# Tuning a nanobody against Bm12940, mutation by mutation

Our target is Bm12940, a protein from Spiruromorpha nematodes, and our binder is a nanobody of 116 residues. Every structure and binding effect described here is a computational prediction; none comes from a laboratory measurement.

The target sequence, which may be one domain of the protein: MIPITKVHVRKQTTDFLMSCSLPIENAFVSAKRVLGIKHELMRKEIILRRSAPSERLGLGIAIESDDNNNKVICVRIEQVDPYSIASRSGLQVGDRVWSVAGTDVHQCTRIQCLSLLQQPAMSVTMVVSRQNTLVSFSTV

The starting nanobody: QVQLVESGGGLVQPRGSLRLSCAASGFTSSINFLSWYRQAPGKEREMVSTINIKFDLTNYSDSVKGRFTISRDNAKNTVYLHMNSLKPEDTAVYYCNAFTPNGAPWGQGTQVTVSS

Modelled complex:
């Protein structure tokens, strides 16, 4: 039996295009006409620790890739199971994933990204970004 | 400093089979994935299959799943692509790629032609 994490993979959909392709992360929200509201993205290092190589992490991801599956465009956390390794580690639905186990996901194809998450490693480090809207108001 | 040499391409009839080989040399201990890509005339290069070297985990694109199998020779840094039930749309130059922390070198490619 191969020790793997259950991973939900979706091709580009309208529901997740908003999370990755909308201007929340790359919009010019500092412009006055965008109402002066700013979104601050915080990069976080999250360490997922297993008790055994086959233990499930308890996360679901959405992977958006190009038409040829040669390049990942965006990876987002879509699901965090209650009482899971992912939940206890502080992952949240909507987090954008930048790296897994030291590998930049944007240098991967979709199936390489899946393989990184399927590794039966005892410790998996993820770098994610998270939107913190209220922090932007406190610094202006 | 990883070099890759593909071999085994050729002309094959539809529904036929073919085995490609990719031999890796140089600093092969740095390889995370060995992968097969293909590029058909007028199209962009696309991934076909990958194997995670450390864990022997295999993954396939949807277009080849169930027809192609990637395998590795445990004694050598050689991977194979076993292609079955070949179709004219599988006609392409097939490239091997090694994903390492320091870069992702390519082989020179091997032509596979499935006659219609």
């Amino acid at each position: 039996m191969i020790p793997i994490t259950k991973v939900h993979v979706r091709k580009q959909t309208t529901d997740f295009l908003m999370s990755c392709s909308l201007p929340i992360e790359n919009a010019f929200v500092s412009a006055k006409r965008v109402l002066g509201i700013k979104h601050e993205l915080m990069r976080k290092e999250i360490i997922l620790r297993r008790s055994a190589p086959s233990e499930r992490l308890g996360l679901g991801i959405a992977i958006e890739s190009d038409d040829n599956n040669n390049k990942v465009i965006c990876v987002r956390i879509e699901q965090v199971d209650p009482y899971s390794i992912a939940s206890r580690s502080g992952l949240q639905v909507g987090d954008r994933v930048w790296s897994v186990a030291g590998t930049d996901v944007h240098q991967c194809t979709r199936i390489q990204c899946l393989s990184l998450l399927q590794q039966p490693a005892m410790s998996v480090t993820m770098v994610v970004s998270r939107q913190n809207t209220l922090v932007s108001f406190s610094t202006v | 400093q990883v070099q890759l040499v593909e071999s085994g391409g050729g002309l094959v009839q539809p529904r036929g089979s073919l085995r490609l080989s990719c031999a890796a040399s140089g600093f092969t201990s740095s390889i995370n994935f060995l992968s097969w890509y293909r590029q058909a005339p007028g199209k962009e290069r696309e991934m076909v299959s990958t194997i995670n070297i450390k864990f022997d985990l295999t993954n396939y694109s949807d277009s080849v799943k169930g027809r192609f199998t990637i395998s590795r020779d445990n004694a050598k840094n050689t991977v194979y692509l076993h292609m079955n039930s070949l179709k004219p749309e599988d006609t392409a130059v097939y490239y091997c790629n090694a994903f390492t922390p320091n870069g992702a070198p390519w082989g020179q490619g091997t032509q596979v032609t499935v006659s219609s």

Residues are numbered sequentially along each chain, rather than by an antibody numbering scheme.

The starting design sits against a target helix and the loops around it. From the binder's CDR1, Phe33 rests on the target's Gln112, Ser115 and Leu116, while Ser35 hydrogen-bonds to Gln112. CDR2 follows the helix: Thr50 touches the target's Ile111 and Gln112, Asn52 hydrogen-bonds to its Ser115, and Asn59 leans on its Ile111 and bonds to its Gln118. The binder's Leu57 also meets Gln118, and its Phe55 reaches past the helix to the target's Gln119 and Pro120.

In CDR3, Phe99 lies against the target's Thr103, Gln107 and Cys108. The framework helps too, with Tyr37, Arg45 and Met47 meeting a patch that includes the target's Asn70 and Thr109.

Each step mutates the best design so far, which I'll call the working design, and is judged against it.

## Step 1: L57V

With L57V in place, the binder plausibly binds the target much worse. The binder's Leu57 lies against the target's Gln118, at the end of the helix. Valine is also hydrophobic, but it is shorter and branches right beside the backbone, so it may be unable to make the same contact. The variant has no reliable pose, and we keep the starting design.

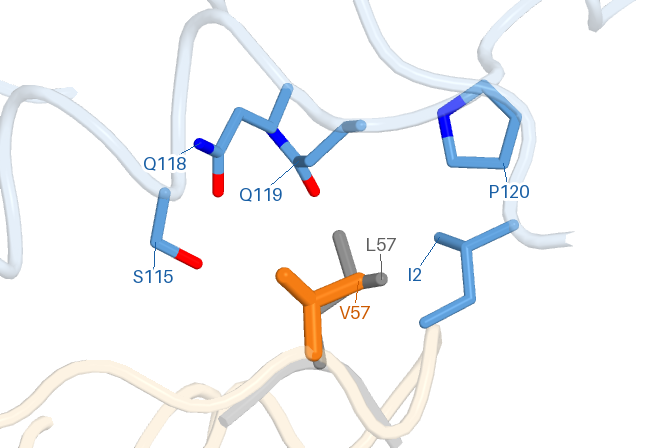
L57V laid onto the earlier pose near the target's Gln118 and Gln119, with the old side chain gray, the new one orange and target residues blue. In every panel, a dashed line is a polar contact in that particular model; the description keeps to bonds found in a majority of the models.

## Step 2: F55Y and D56S

Given F55Y and D56S, affinity for the target will probably increase. In the binder's CDR2, Tyr55 covers the target's Gln119 and Pro120 just as phenylalanine did. Aromatic rings sit well against proline, and the added hydroxyl may suit the polar surroundings. Its neighbour at 56 loses a negative charge but has no consistent target contact before or after.

These contacts don't explain the gain, and neither mutation can claim it alone. Both enter the working design.

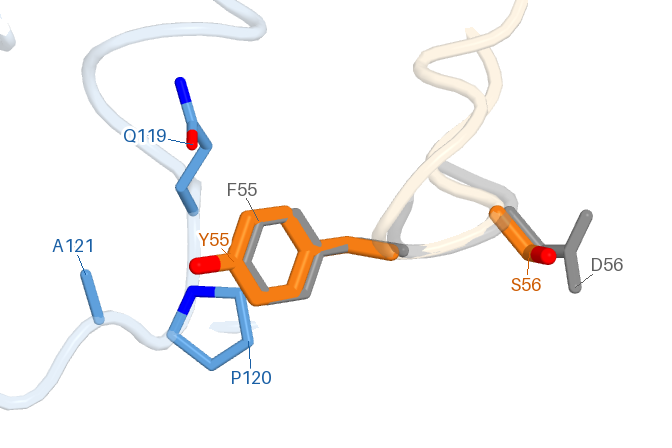
F55Y and D56S beside the target's Gln119, Pro120 and Ala121.

## Step 3: T50I and N59M

Here's my read on T50I with N59M: probably a large loss in affinity. Both CDR2 residues touch the target's Ile111; Thr50 also meets its Gln112, and Asn59 hydrogen-bonds to its Gln118. More hydrophobic side chains might seem a good match for an isoleucine, but these are bulkier and give up the polar groups that suit the nearby glutamines. No dependable pose emerges to show which matters, and the pair is dropped.

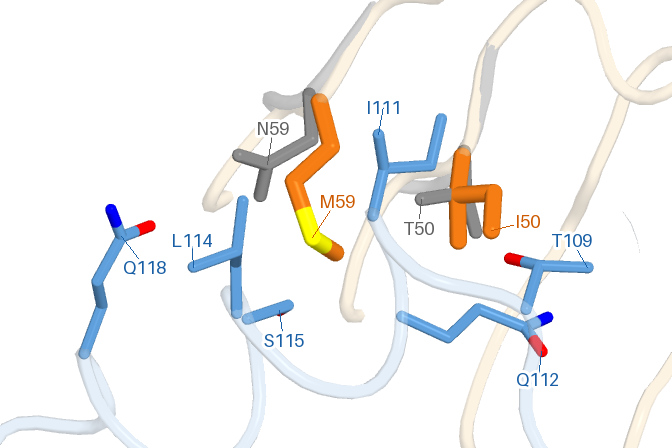
T50I and N59M laid onto the earlier pose by the target's Ile111, Gln112 and Gln118.

## Step 4: N52G

The N52G variant, modelled in complex with the target, is seemingly a much weaker binder. The binder's Asn52 hydrogen-bonds to the target's Ser115. Glycine removes the whole side chain, taking away both the bond and the bulk, and it may loosen CDR2 as well. With the variant's placement uncertain, we can't separate those effects. The working design keeps Asn52.

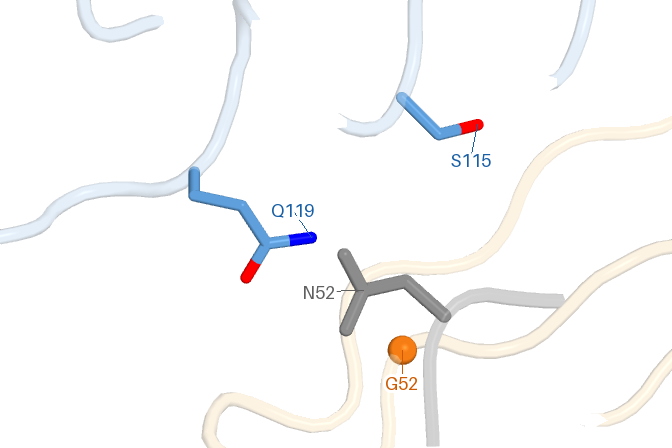
N52G near the target's Ser115 and Gln119.

## Step 5: L57I and N59H

Basically, L57I plus N59H pushes predicted binding downward. In the working design, the binder's Leu57 touches the target's Gln118 and Gln119; Ile57 keeps Gln119 but trades Gln118 for the target's Ile2. The binder's His59 stays on the target's Ile111 and adds contact with Ser115, but lacks asparagine's hydrogen bond to Gln118.

Both positions therefore let go of the target's Gln118, a plausible cause of the decline. A new bond from the binder's Asn52 to the target's Gln119 apparently doesn't compensate, and neither mutation is kept.

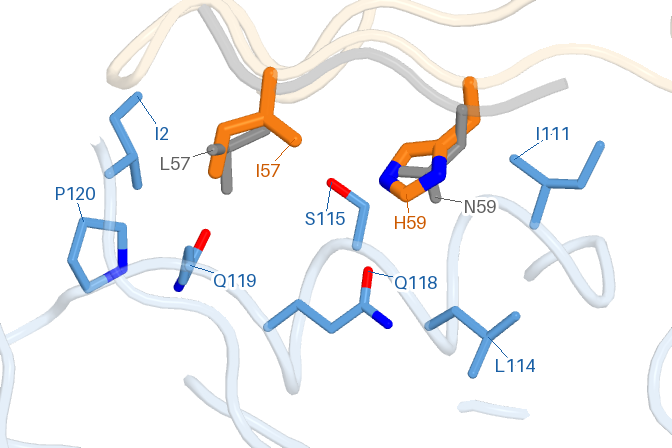
L57I and N59H among the target's Ile2, Ile111, Ser115, Gln118 and Gln119.

## Step 6: L57V

With L57V in place, this time alongside Tyr55 and Ser56, the binder plausibly binds far worse. Leucine's contacts with the target's Gln118 and Gln119 give way to a complex with no trustworthy pose. Valine has now lost by itself in two backgrounds, which suggests that this position needs leucine's reach or shape. Leu57 stays.

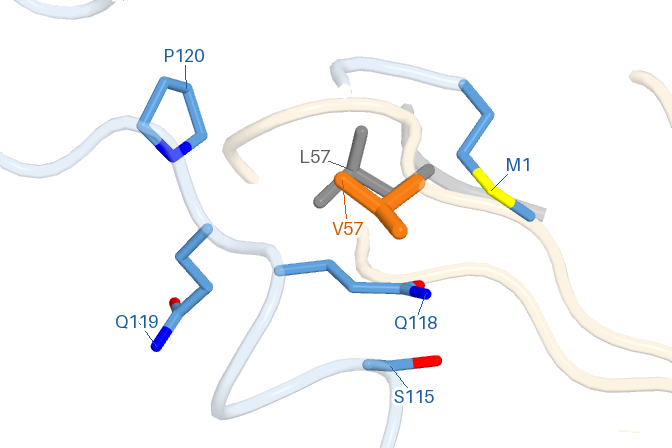
L57V near the target's Ser115, Gln118 and Gln119.

## Step 7: T50D and L57V

If T50D and L57V are made together, affinity will probably fall sharply. Aspartate puts a charge where the binder's Thr50 meets the target's Ile111 and Gln112, and burying a charge against a hydrocarbon side chain is usually costly. Valine again replaces the leucine that touches the target's Gln118 and Gln119.

The variant can't be placed reliably and is set aside. Since L57V does comparable damage alone, we learn little about Asp50.

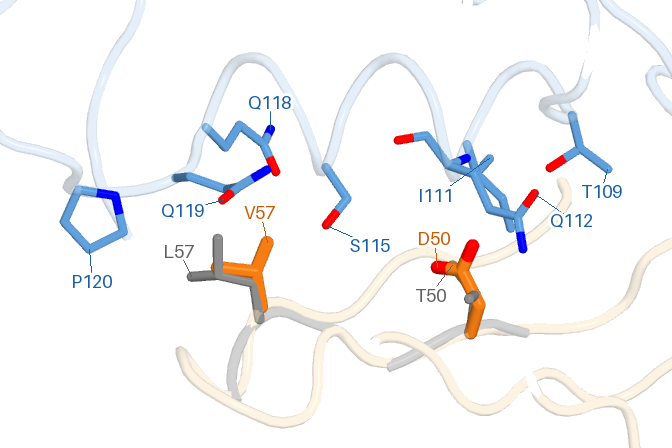
T50D and L57V laid onto the earlier pose along the target's Ile111, Gln112, Gln118 and Gln119.

## Step 8: Y55L and N59D

My read on Y55L with N59D: probably a steep loss in affinity. Leucine removes the binder's flat ring from the target's Gln119 and Pro120. Aspartate at 59 keeps asparagine's shape, but brings a charge next to the target's Ile111 and can no longer donate a side-chain hydrogen bond to its Gln118. Either could be responsible, and there is no convincing pose to inspect. The working design is unchanged.

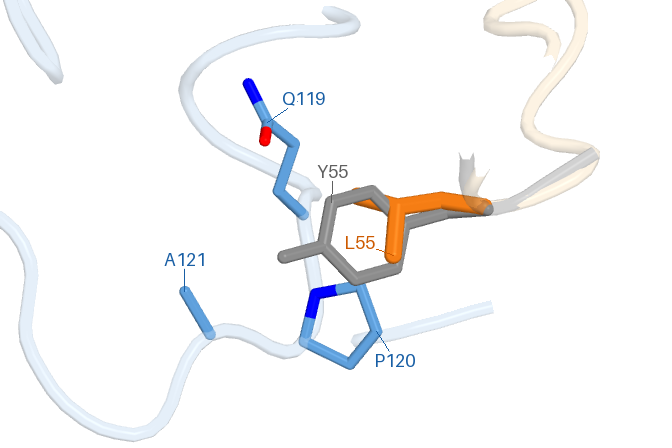
Y55L laid onto the earlier pose beside the target's Gln119, Pro120 and Ala121.

## Step 9: N52S and Y55H

Modelled with the target, the N52S and Y55H variant looks like a far weaker binder. Serine at 52 can still form hydrogen bonds, but it extends less far than asparagine toward the target's Ser115. Histidine at 55 is still aromatic, but offers the target's Gln119 and Pro120 a smaller, more polar ring. Shrinking both may leave CDR2 with too little contact, though the pose is too uncertain to confirm it. Neither is carried forward.

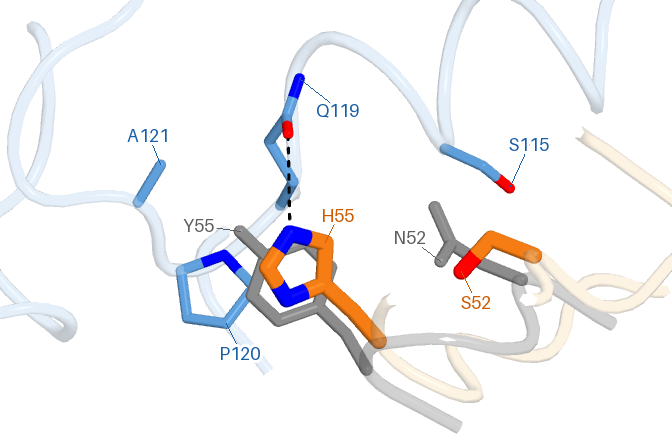
N52S and Y55H near the target's Ser115, Gln119 and Pro120.

## Step 10: N52D and T58I

In short, N52D with T58I pushes expected binding down. Aspartate turns the binder's neutral partner for the target's Ser115 into a charged one, which is harder to pull out of water. The binder's Thr58 has no regular target contact, so isoleucine there might act through the shape of CDR2. This variant also lacks a well-defined pose, leaving the cause open, and we discard it.

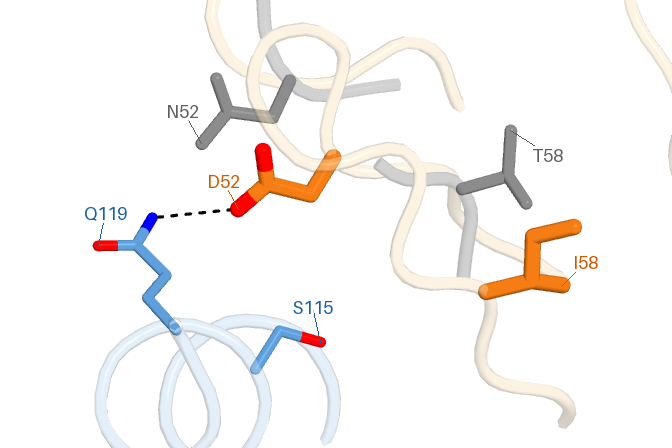
N52D and T58I, with the target's Ser115 and Gln119.

## Step 11: F33W and Y55T

With F33W and Y55T in place, the binder plausibly binds much less well. Phe33, in CDR1, fits against the target's Gln112, Ser115 and Leu116, and tryptophan's larger ring system could crowd that face of the helix. Threonine at 55, meanwhile, gives up the ring covering the target's Gln119 and Pro120. No settled pose results, and the blame can't be divided. Phe33 and Tyr55 remain.

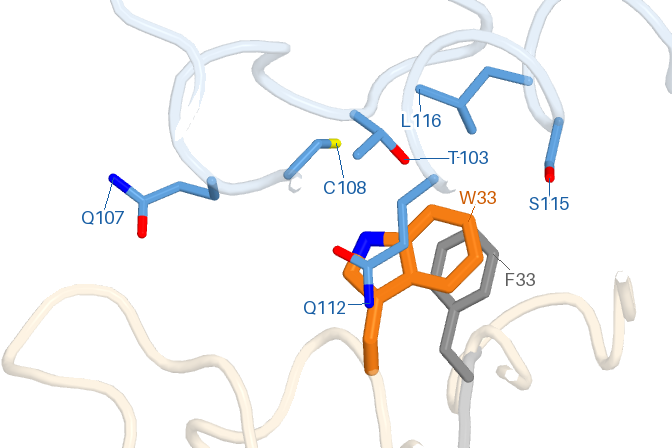
F33W by the target's Gln112, Ser115 and Leu116.

## Step 12: N32R

Given N32R, affinity for the target will probably rise. Asn32, in the binder's CDR1, makes no lasting contact with the target. Arg32 reaches a target loop, hydrogen-bonding to the backbone of Gly102 and to Thr103. Arginine's length and its donor-rich tip suit an exposed loop, and this added anchor is the likely source of the gain. Elsewhere, the binder's Asn52 picks up a bond to the target's Gln119.

N32R joins F55Y and D56S in the working design.

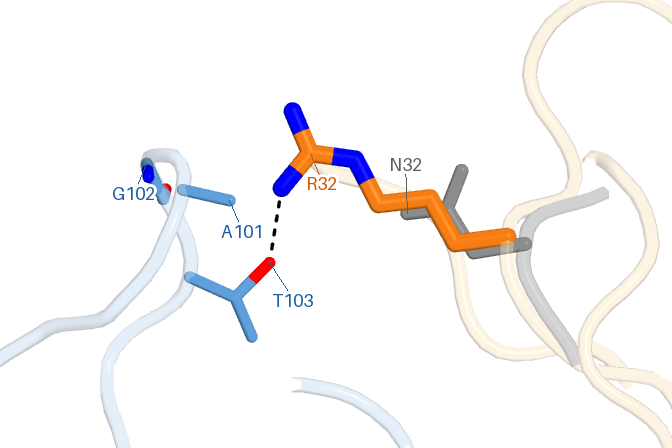
N32R beside the target's Ala101, Gly102 and Thr103.

## Step 13: F33E and S35P

Here's my read on F33E with S35P: probably a major loss in affinity. Glutamate replaces the binder's ring on the target's Gln112, Ser115 and Leu116 with a charge. Proline removes the hydroxyl that bonds to the target's Gln112, and it may distort the binder's strand too. With both CDR1 contacts to the helix altered, the variant finds no credible pose. We drop the pair.

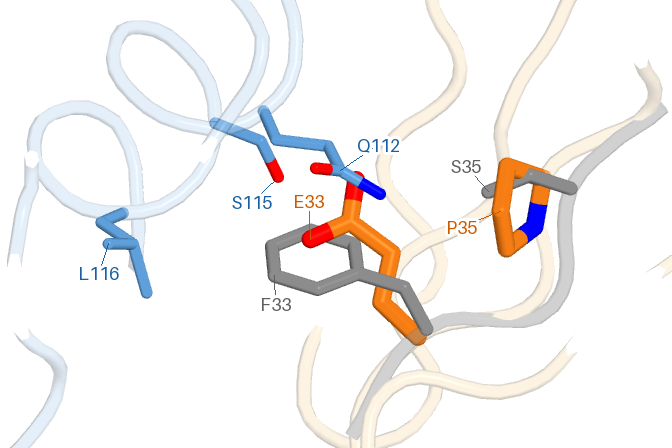
F33E and S35P laid onto the earlier pose against the target's Gln112, Ser115 and Leu116.

## Step 14: L57I and A104S

The modelled L57I and A104S variant is seemingly a weaker binder. Like leucine, Ile57 touches the target's Gln118 and Gln119, and the binder's position 104, in CDR3, has no persistent target contact either way. The binder's Asn52 loses its bond to the target's Gln119, while its Asn59 regains a bond to Gln118 that the working design now lacks.

That exchange doesn't clearly explain the decline. Isoleucine shares valine's branching beside the backbone, which may be awkward here, but it has never been tested alone. Neither mutation stays.

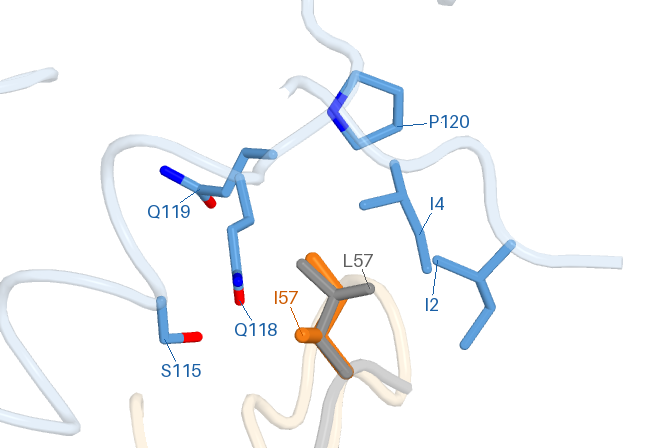
L57I near the target's Ser115, Gln118 and Gln119.

## Step 15: N52L and F99L

Basically, N52L with F99L pushes predicted binding upward. The binder's Leu52 gives up asparagine's hydrogen bonds to the target's Ser115 and Gln119, and rests against Gln119 instead. In CDR3, Leu99 only grazes the target's Thr103, Gln107, Cys108 and Gln112, where phenylalanine sat firmly on the first three.

Other binder residues gain contacts: Thr50 hydrogen-bonds to the target's Gln112, Leu57 touches its Ser115, and Asn59 bonds to that same serine. The binder may be settling more snugly onto the helix, though neither mutation can be credited alone. Asn52's hydrogen bonds appear dispensable here, so the earlier losses at 52 may have more to do with missing bulk or added charge. Both mutations are kept.

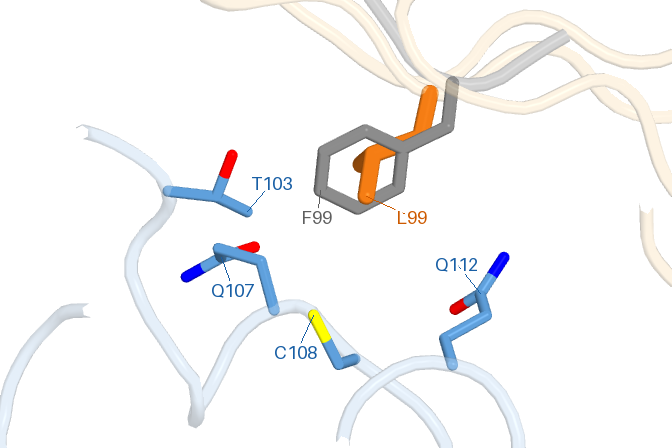
F99L by the target's Thr103, Gln107, Cys108 and Gln112.

## The resulting design

The best design overall carries N32R, N52L, F55Y, D56S and F99L. It is predicted to bind far better than the start, with a confidently modelled interface.

Its sequence: QVQLVESGGGLVQPRGSLRLSCAASGFTSSIRFLSWYRQAPGKEREMVSTILIKYSLTNYSDSVKGRFTISRDNAKNTVYLHMNSLKPEDTAVYYCNALTPNGAPWGQGTQVTVSS

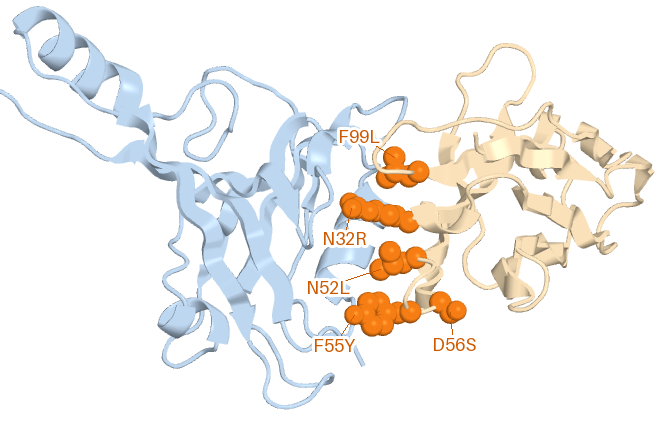
The final complex, with the target pale blue, the binder pale orange and side chains that differ from the start as orange spheres.

## What this target wants from a binder

The predictions favor close, uncharged contact along the target's helix from Ile111 to Gln118. The binder's Phe33, Met47 and Leu57 supply hydrophobic surface, while small polar side chains match the helix's own: Ser35 and Thr50 bond to the target's Gln112, and Asn59 to its Ser115 and Gln118.

On the flanking loops, they favor a long hydrogen-bond donor at binder position 32, where arginine reaches the target's Gly102 and Thr103, and a phenylalanine-sized ring at 55, where tyrosine covers the target's Gln119, Pro120 and Ala121. Leucine at binder position 52 fits against that same glutamine, at least when paired with Leu99, and a large ring at 99 seems unnecessary in that setting.

The clearest things to avoid are valine at binder position 57 and glycine at 52, each a large predicted loss by itself. The predictions also lean against isoleucine at 57, smaller side chains at 55, extra bulk at 33, 50 or 59, proline at 35, and acidic residues facing the helix. Those warnings are less certain, because each comes from mutations made in pairs.